Designing a nanobody against a decapod MD-2-related lipid-recognition protein

How can a binder cover an oily surface while also accommodating the charges on it? That is the problem posed by this site on an MD-2-related lipid-recognition domain-containing protein from Decapoda, where aliphatic and aromatic side chains share the strands and loops with glutamates. The binder is a nanobody (VHH), whose three variable loops, CDR1 to CDR3, are carried on a framework. All structures here are computed, and every verdict on binding is drawn from those models rather than from measurement.

Target sequence: MRGFFLVLLCWAAADASTLFQDCGSVGSDVELNVEGCTMPPCQLKRGEVVDVNFKFTSSKDSTGLEIEALANIGGIEFPWVGIDTNGCHYTSCPISAGSHVDWTLPVEILNEYPAISVVVTFKLVDDSGSSQACALLPATII

Starting nanobody: EVQLVESGGGLVQAGGSLRLSCVASGITIEDHILAWYRQPPGNERDWVATIYDENTLYADSVKGRFTVSRDNAKNTLYLQMNSLEPEDTATYYCWDMNDRIWGQGTLVTVSS

Structure prediction before any mutation:
């Protein structure tokens, strides 16, 4: 009698994106990729630059795209200062309805930042004020 | 010329109080994220407190003893330090996160 050994080869899914909580994206197929992070809380090391990538399909025509970043600490929101808020510097504008947007921002993690846990809100806002992409991401500044 | 200038440091006995001031010139600090840091002798600069609008955050080591505040009309950031301990001895710096500008520091020495 031949022994039946079931070898379960569980291939870990190749993880090309960061897990996040959607906060009201009106665009579709939203993906977030934070360099070095697949499972939050993301570890953001002071003195480093971290690439933050968004991919999405735009729901409308827009002449521009504004980047908003907020840090929530214990329920209090602080602006993430020192970032370039003009999203057209990082993708081609104008953006057409149904177009695929691939957008990357280098974010500097300042040495002066306190070593605390935050929830970061990233928004990519179109010319009507709607968030085409909106992500909540827990992080720890180290 | 943009400057932050701290004052109010000095020698104080343990259990005492001091109030530090940080006066800004060449910029308006309203709506800025402002912070206090301290550098103990021979050590790295440590975060103490942050203020943004009406919101404040504190390092665990100073919670309940220190209060950060500001007066936008005077363009001034404050740090009220109560129940001072010898381990609070440091040079205290104010920092404007929006403009990435440091003050020159004020020395606080807490004797036992």
């Amino acid at each position: 009698m031949r022994g039946f050994f079931l070898v379960l080869l569980c291939w870990a899914a190749a993880d090309a994106s960061t897990l996040f909580q959607d906060c009201g994206s009106v665009g579709s197929d939203v993906e977030l990729n934070v360099e070095g992070c697949t499972m939050p809380p993301c570890q953001l090391k002071r003195g480093e630059v971290v690439d933050v990538n968004f991919k999405f399909t735009s729901s409308k025509d827009s002449t521009g795209l504004e980047i908003e970043a907020l840090a929530n600490i214990g329920g209090i929101e602080f602006p993430w200062v020192g970032i370039d808020t003009n999203g057209c510097h990082y993708t081609s504008c104008p953006i057409s309805a149904g177009s695929h947007v691939d957008w990357t921002l280098p974010v500097e993690i300042l040495n002066e930042y306190p070593a605390i846990s935050v929830v970061v809100t990233f928004k990519l806002v179109d010319d009507s004020g709607s968030s085409q992409a909106c992500a909540l991401l827990p992080a720890t500044i180290i | 010329e943009v400057q932050l200038v701290e004052s109010g440091g000095g020698l104080v006995q343990a259990g005492g109080s001091l109030r530090l001031s940080c006066v800004a010139s060449g910029i308006t600090i309203e709506d800025h994220i402002l912070a206090w840091y301290r550098q103990p002798p021979g050590n790295e600069r440590d975060w103490v407190a942050t203020i943004y609008d009406e919101n404040t955050l504190y390092a665990d080591s100073v919670k309940g003893r220190f209060t950060v505040s500001r007066d936008n009309a005077k363009n001034t950031l404050y740090l009220q330090m109560n129940s001072l301990e010898p381990e609070d001895t440091a040079t205290y710096y104010c920092w404007d996160m929006n403009d990435r500008i440091w003050g020159q520091g004020t020395l606080v020495t807490v004797s036992s």

Residues are numbered sequentially along each chain, without an antibody numbering scheme. At the start, the nanobody's CDR1 and CDR2 lie against the target's I73, I76, F78 and P79, while CDR3 meets the target's V81, E108, L110, E112 and Y113. In the framework, Y37 and W102 touch the target's E112, and W47 rests on its P114. Each candidate makes a substitution in the incumbent, the best nanobody so far, and is compared with it.

1. L57 in CDR2 rests against the target's I73 and F78. What does L57Y do? Prediction: It is expected to reduce affinity, and the starting design remains the incumbent. The model gives no reliable binding pose, so the new contacts are unknown. Tyrosine's rigid ring and polar hydroxyl may fit this oily spot less well than leucine does.

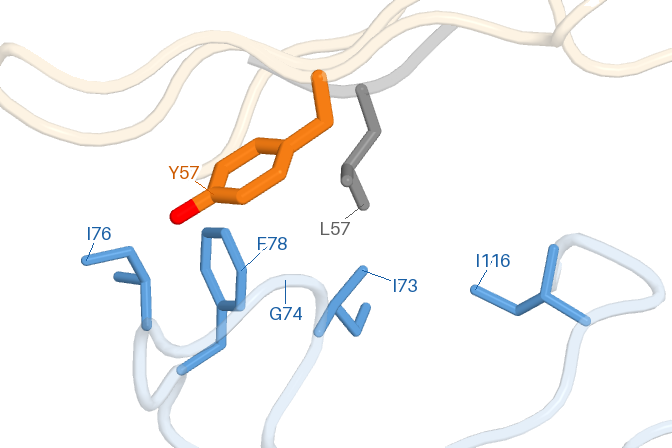
L57Y beside the target's I73, I76, F78 and I116, with the old side chain in gray, the new one in orange and target residues in blue. These views use one predicted model apiece and draw its polar contacts as dashes; the discussion ignores those that don't recur across predictions.

2. Y52, also in CDR2, lies on the target's F78 and P79. How does Y52N fare? Prediction: This candidate underperforms in silico and is dropped. It cannot be placed on the target with confidence. Aromatic rings pack well against phenylalanine and proline, and the small, polar asparagine probably cannot replace that broad surface.

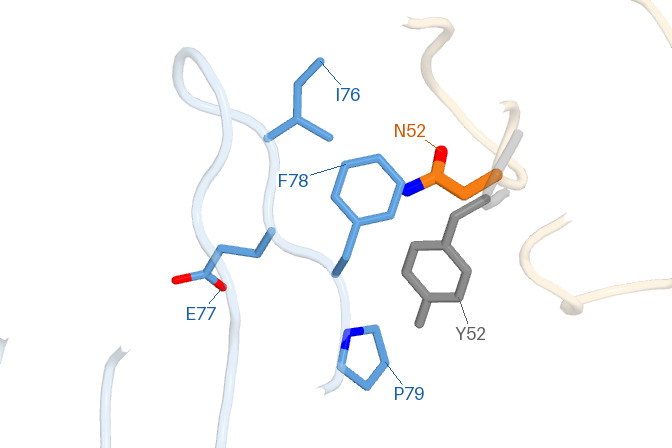
Y52N with the target's I76, E77, F78 and P79.

3. R100 in CDR3 forms a salt bridge with the target's E108 and leans on its L110. What follows from R100E? Prediction: The substitution is predicted to be deleterious, so arginine stays. No dependable pose emerges. The likely cause is the loss of the positive charge that pairs with the target's glutamate.

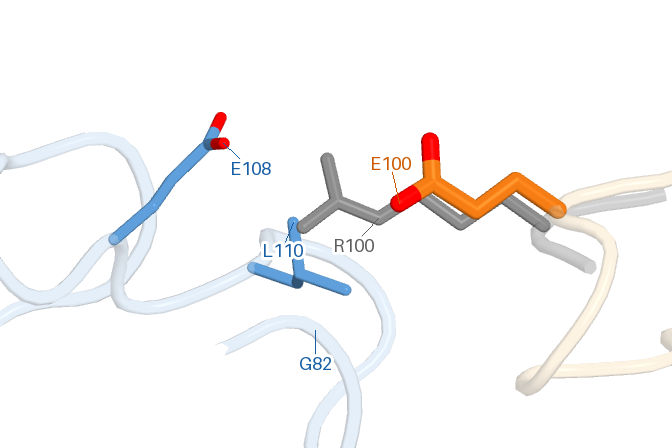
R100E with the target's G82, E108 and L110.

4. The nanobody's L57 still contacts the target's I73 and F78. What is the effect of L57H? Prediction: Histidine is expected to hurt, and the incumbent stands. The binding pose is again uncertain. Like tyrosine, histidine brings a flat ring with polar atoms, which suggests that an aliphatic side chain suits this patch better.

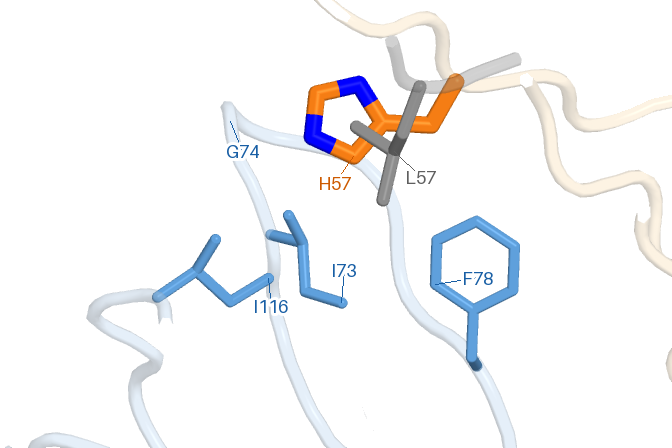
L57H with the target's I73, G74, F78 and I116.

5. M97 in CDR3 touches the target's V81 and Y113. How does M97F compare? Prediction: It is expected to enhance affinity and becomes the incumbent. F97 keeps the contact with the target's Y113 and exchanges V81 for E112, while the nanobody's W95 loses its contact with the target's L110. A rigid aromatic face plausibly packs better than flexible methionine against the tyrosine ring and the carbon stem of the glutamate.

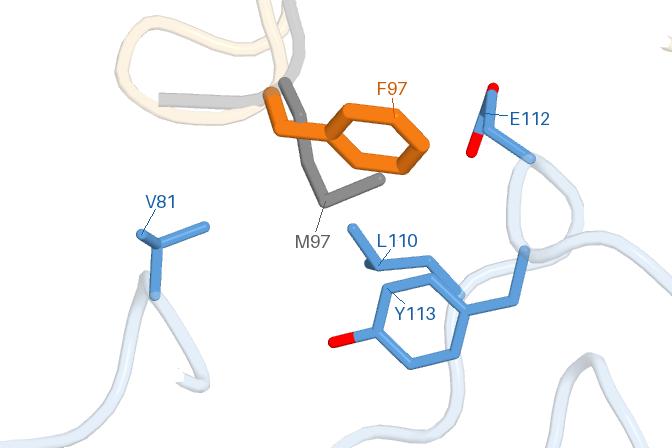
M97F with the target's V81, L110, E112 and Y113.

6. W95 in CDR3 now lies against the target's E112. What happens with W95L? Prediction: A large drop in affinity is expected, and tryptophan is retained. The model finds no convincing pose for this candidate. Leucine is hydrophobic but much smaller and not flat, so the size and shape of the indole ring probably matter here.

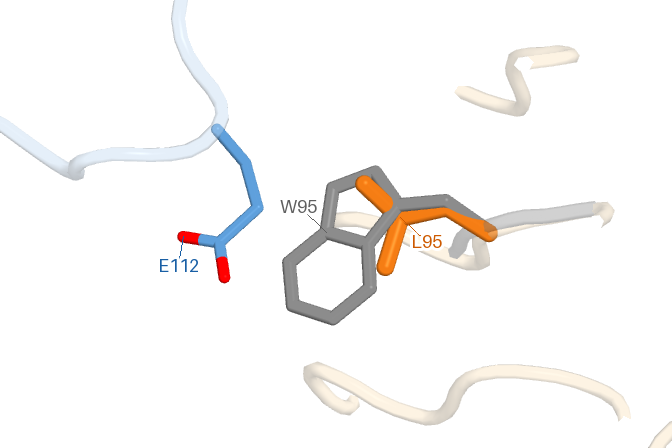
W95L, laid onto the earlier design's pose, with the target's E112.

7. I33 in CDR1 sits on the target's F78 and P79. What does I33V bring? Prediction: This candidate outperforms the incumbent in silico and replaces it, carrying M97F along. V33 touches the target's P79 and V81 and no longer its F78. Meanwhile the nanobody's N55 gains a hydrogen bond to the backbone of the target's E77 and packs against its F78. Trimming one carbon may let CDR2 settle more closely along the target strand.

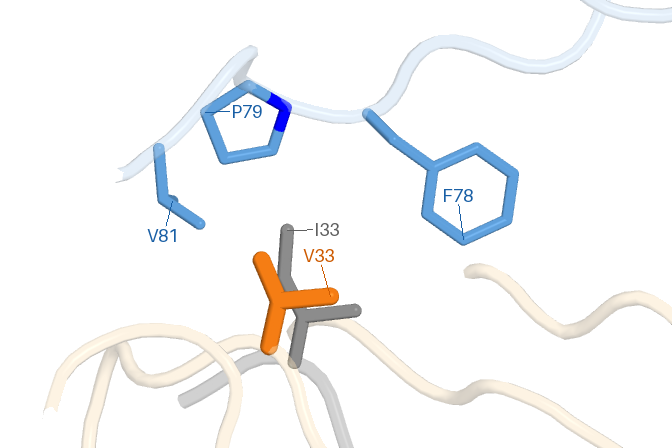
I33V with the target's F78, P79 and V81.

8. In the I33V/M97F incumbent, L57 rests on the target's I73 and F78. What comes of L57I? Prediction: The change is predicted to be neutral, and leucine is kept. I57 touches the same target residues. Given the results with tyrosine and histidine, the position seems to favor an aliphatic group of this size, with little regard for where it branches.

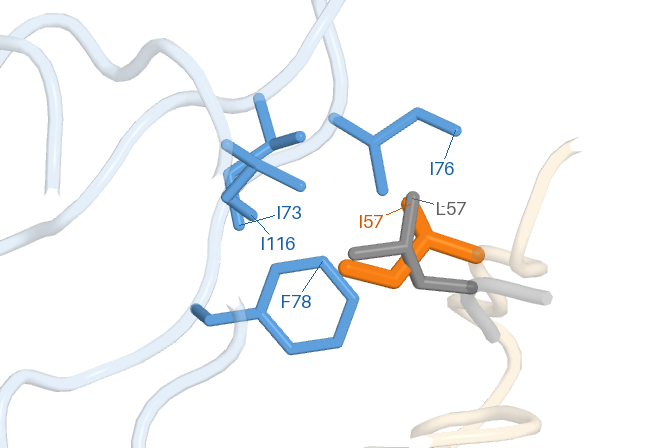
L57I with the target's I73, I76, F78 and I116.

9. The nanobody's R100 pairs with the target's E108 and packs against its L110. How does R100M perform? Prediction: It underperforms by a wide margin in silico and is set aside. The salt bridge is gone, and M100 only grazes the target's L110. Methionine mimics arginine's long, flexible stem without its charge, so the stem alone appears insufficient.

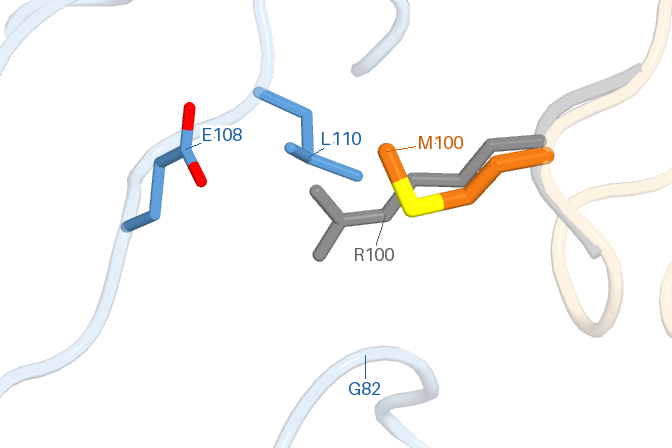
R100M with the target's G82, E108 and L110.

10. The nanobody's F97 contacts the target's E112 and Y113. What is the result of F97L? Prediction: Leucine is expected to reduce affinity, so phenylalanine stays. L97 touches the target's V81 and Y113, as the original methionine did. Both non-aromatic side chains miss the target's E112 and fall short of phenylalanine, supporting the inference that the ring fits this spot better.

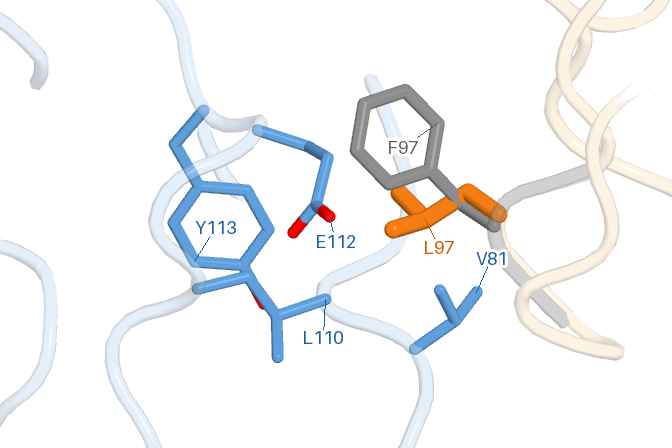
F97L with the target's V81, L110, E112 and Y113.

11. T56 in CDR2 makes only glancing contact with the target's I76 and F78. What does T56I do? Prediction: It is predicted to be beneficial, and the incumbent becomes I33V/T56I/M97F. I56 remains just as peripheral to those target residues, so the contacts do not explain the gain. Replacing a hydroxyl with hydrocarbon beside an oily patch might help, as might an effect on loop shape.

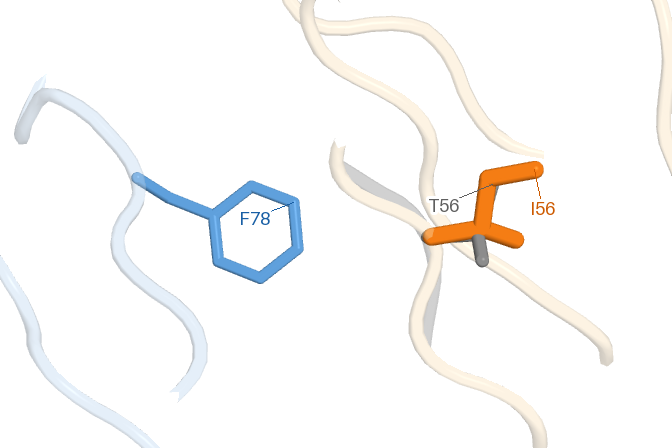
T56I with the target's F78.

12. I51 in CDR2 just brushes the target's F78. How does I51V compare? Prediction: Affinity is expected to stay about the same, and the incumbent is unchanged. V51 is similarly marginal to the interface. Both side chains are hydrophobic and branch near the backbone, and the missing carbon probably contributes little to binding.

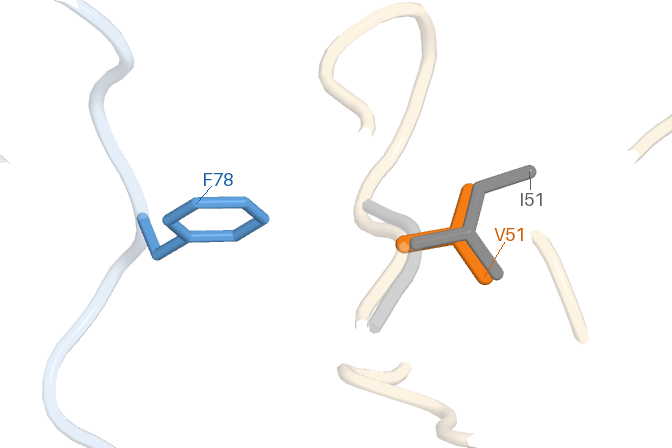
I51V with the target's F78.

13. The nanobody's L57, now next to I56, still lies on the target's I73 and F78. What does L57I do in this setting? Prediction: It performs about level with the incumbent in silico and is not adopted. I57 preserves the same contacts, so the new neighbor does not appear to create a preference between the two isomers.

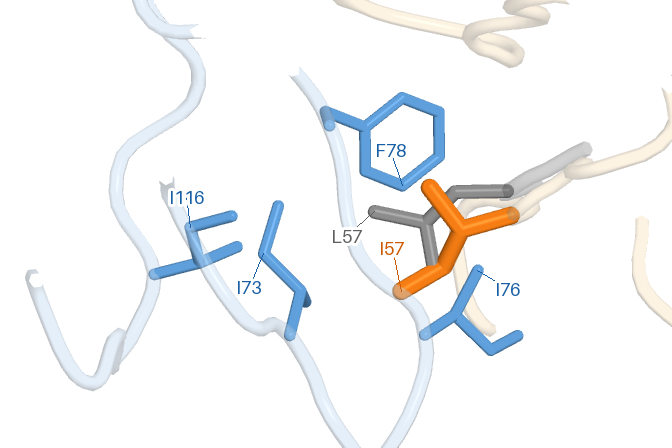
L57I with the target's I73, I76, F78 and I116.

14. The nanobody's R100 holds its salt bridge to the target's E108 and its contact with L110. What follows from R100I? Prediction: The substitution is predicted to be strongly deleterious, and arginine remains. I100 makes no salt bridge and scarcely reaches the target's L110, and the nanobody's F97 loses contact with the target's E112. Glutamate, methionine and isoleucine all lack a positive charge and all underperform, which points to the ion pair. The contacts do not explain why the uncharged replacements show larger losses than the charge reversal.

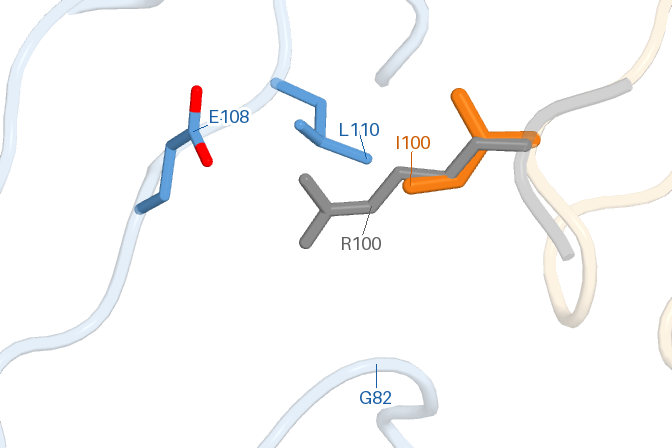
R100I with the target's G82, E108 and L110.

15. The nanobody's W95 packs against the target's E112. What is the effect of W95H? Prediction: It is expected to hurt, and the incumbent is kept. H95 still touches the target's E112, and the loss is milder than that of leucine in its earlier background. A small aromatic ring may do part of tryptophan's job while covering less surface.

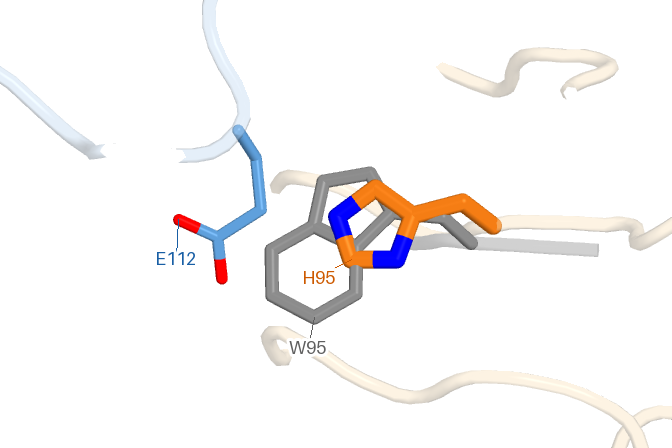
W95H with the target's E112.

The best design overall is I33V/T56I/M97F. It far outperforms the starting nanobody in silico, although confidence in its modelled interface is only moderate.

Final nanobody: EVQLVESGGGLVQAGGSLRLSCVASGITIEDHVLAWYRQPPGNERDWVATIYDENILYADSVKGRFTVSRDNAKNTLYLQMNSLEPEDTATYYCWDFNDRIWGQGTLVTVSS

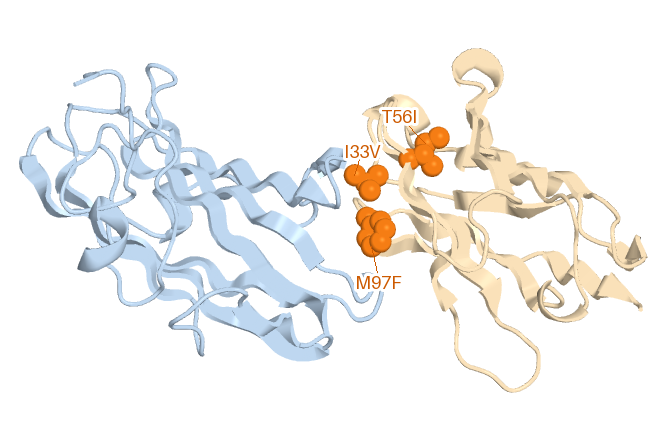
The whole final complex, with the target in pale blue, the nanobody in pale orange and the side chains that differ from the start as orange spheres.

What does this target want from a binder? Around the target's I73, I76, F78, P79 and V81, the predictions favor closely fitted, largely hydrophobic side chains on the nanobody: aromatic tyrosine at 52, leucine or isoleucine at 57, and valine over isoleucine at 33. Isoleucine is favored over threonine at 56 for unclear reasons, while 51 accepts isoleucine or valine. In the final model, the nanobody's N55 hydrogen-bonds to the backbone of the target's E77, and its T50 adds packing against the target's F78.

Around the target's E108, L110, E112 and Y113, the predictions favor a positive charge and aromatic rings in CDR3: arginine at 100 for the salt bridge, tryptophan at 95 and phenylalanine at 97. The nanobody's Y37 hydrogen-bonds to the backbone of the target's E112, and its W47, N98 and W102 add packing, but these positions are not varied, so their importance is untested. The predictions argue against removing the positive charge at 100, shrinking the rings at 52 or 95, giving up the ring at 97, or placing a polar aromatic side chain at 57.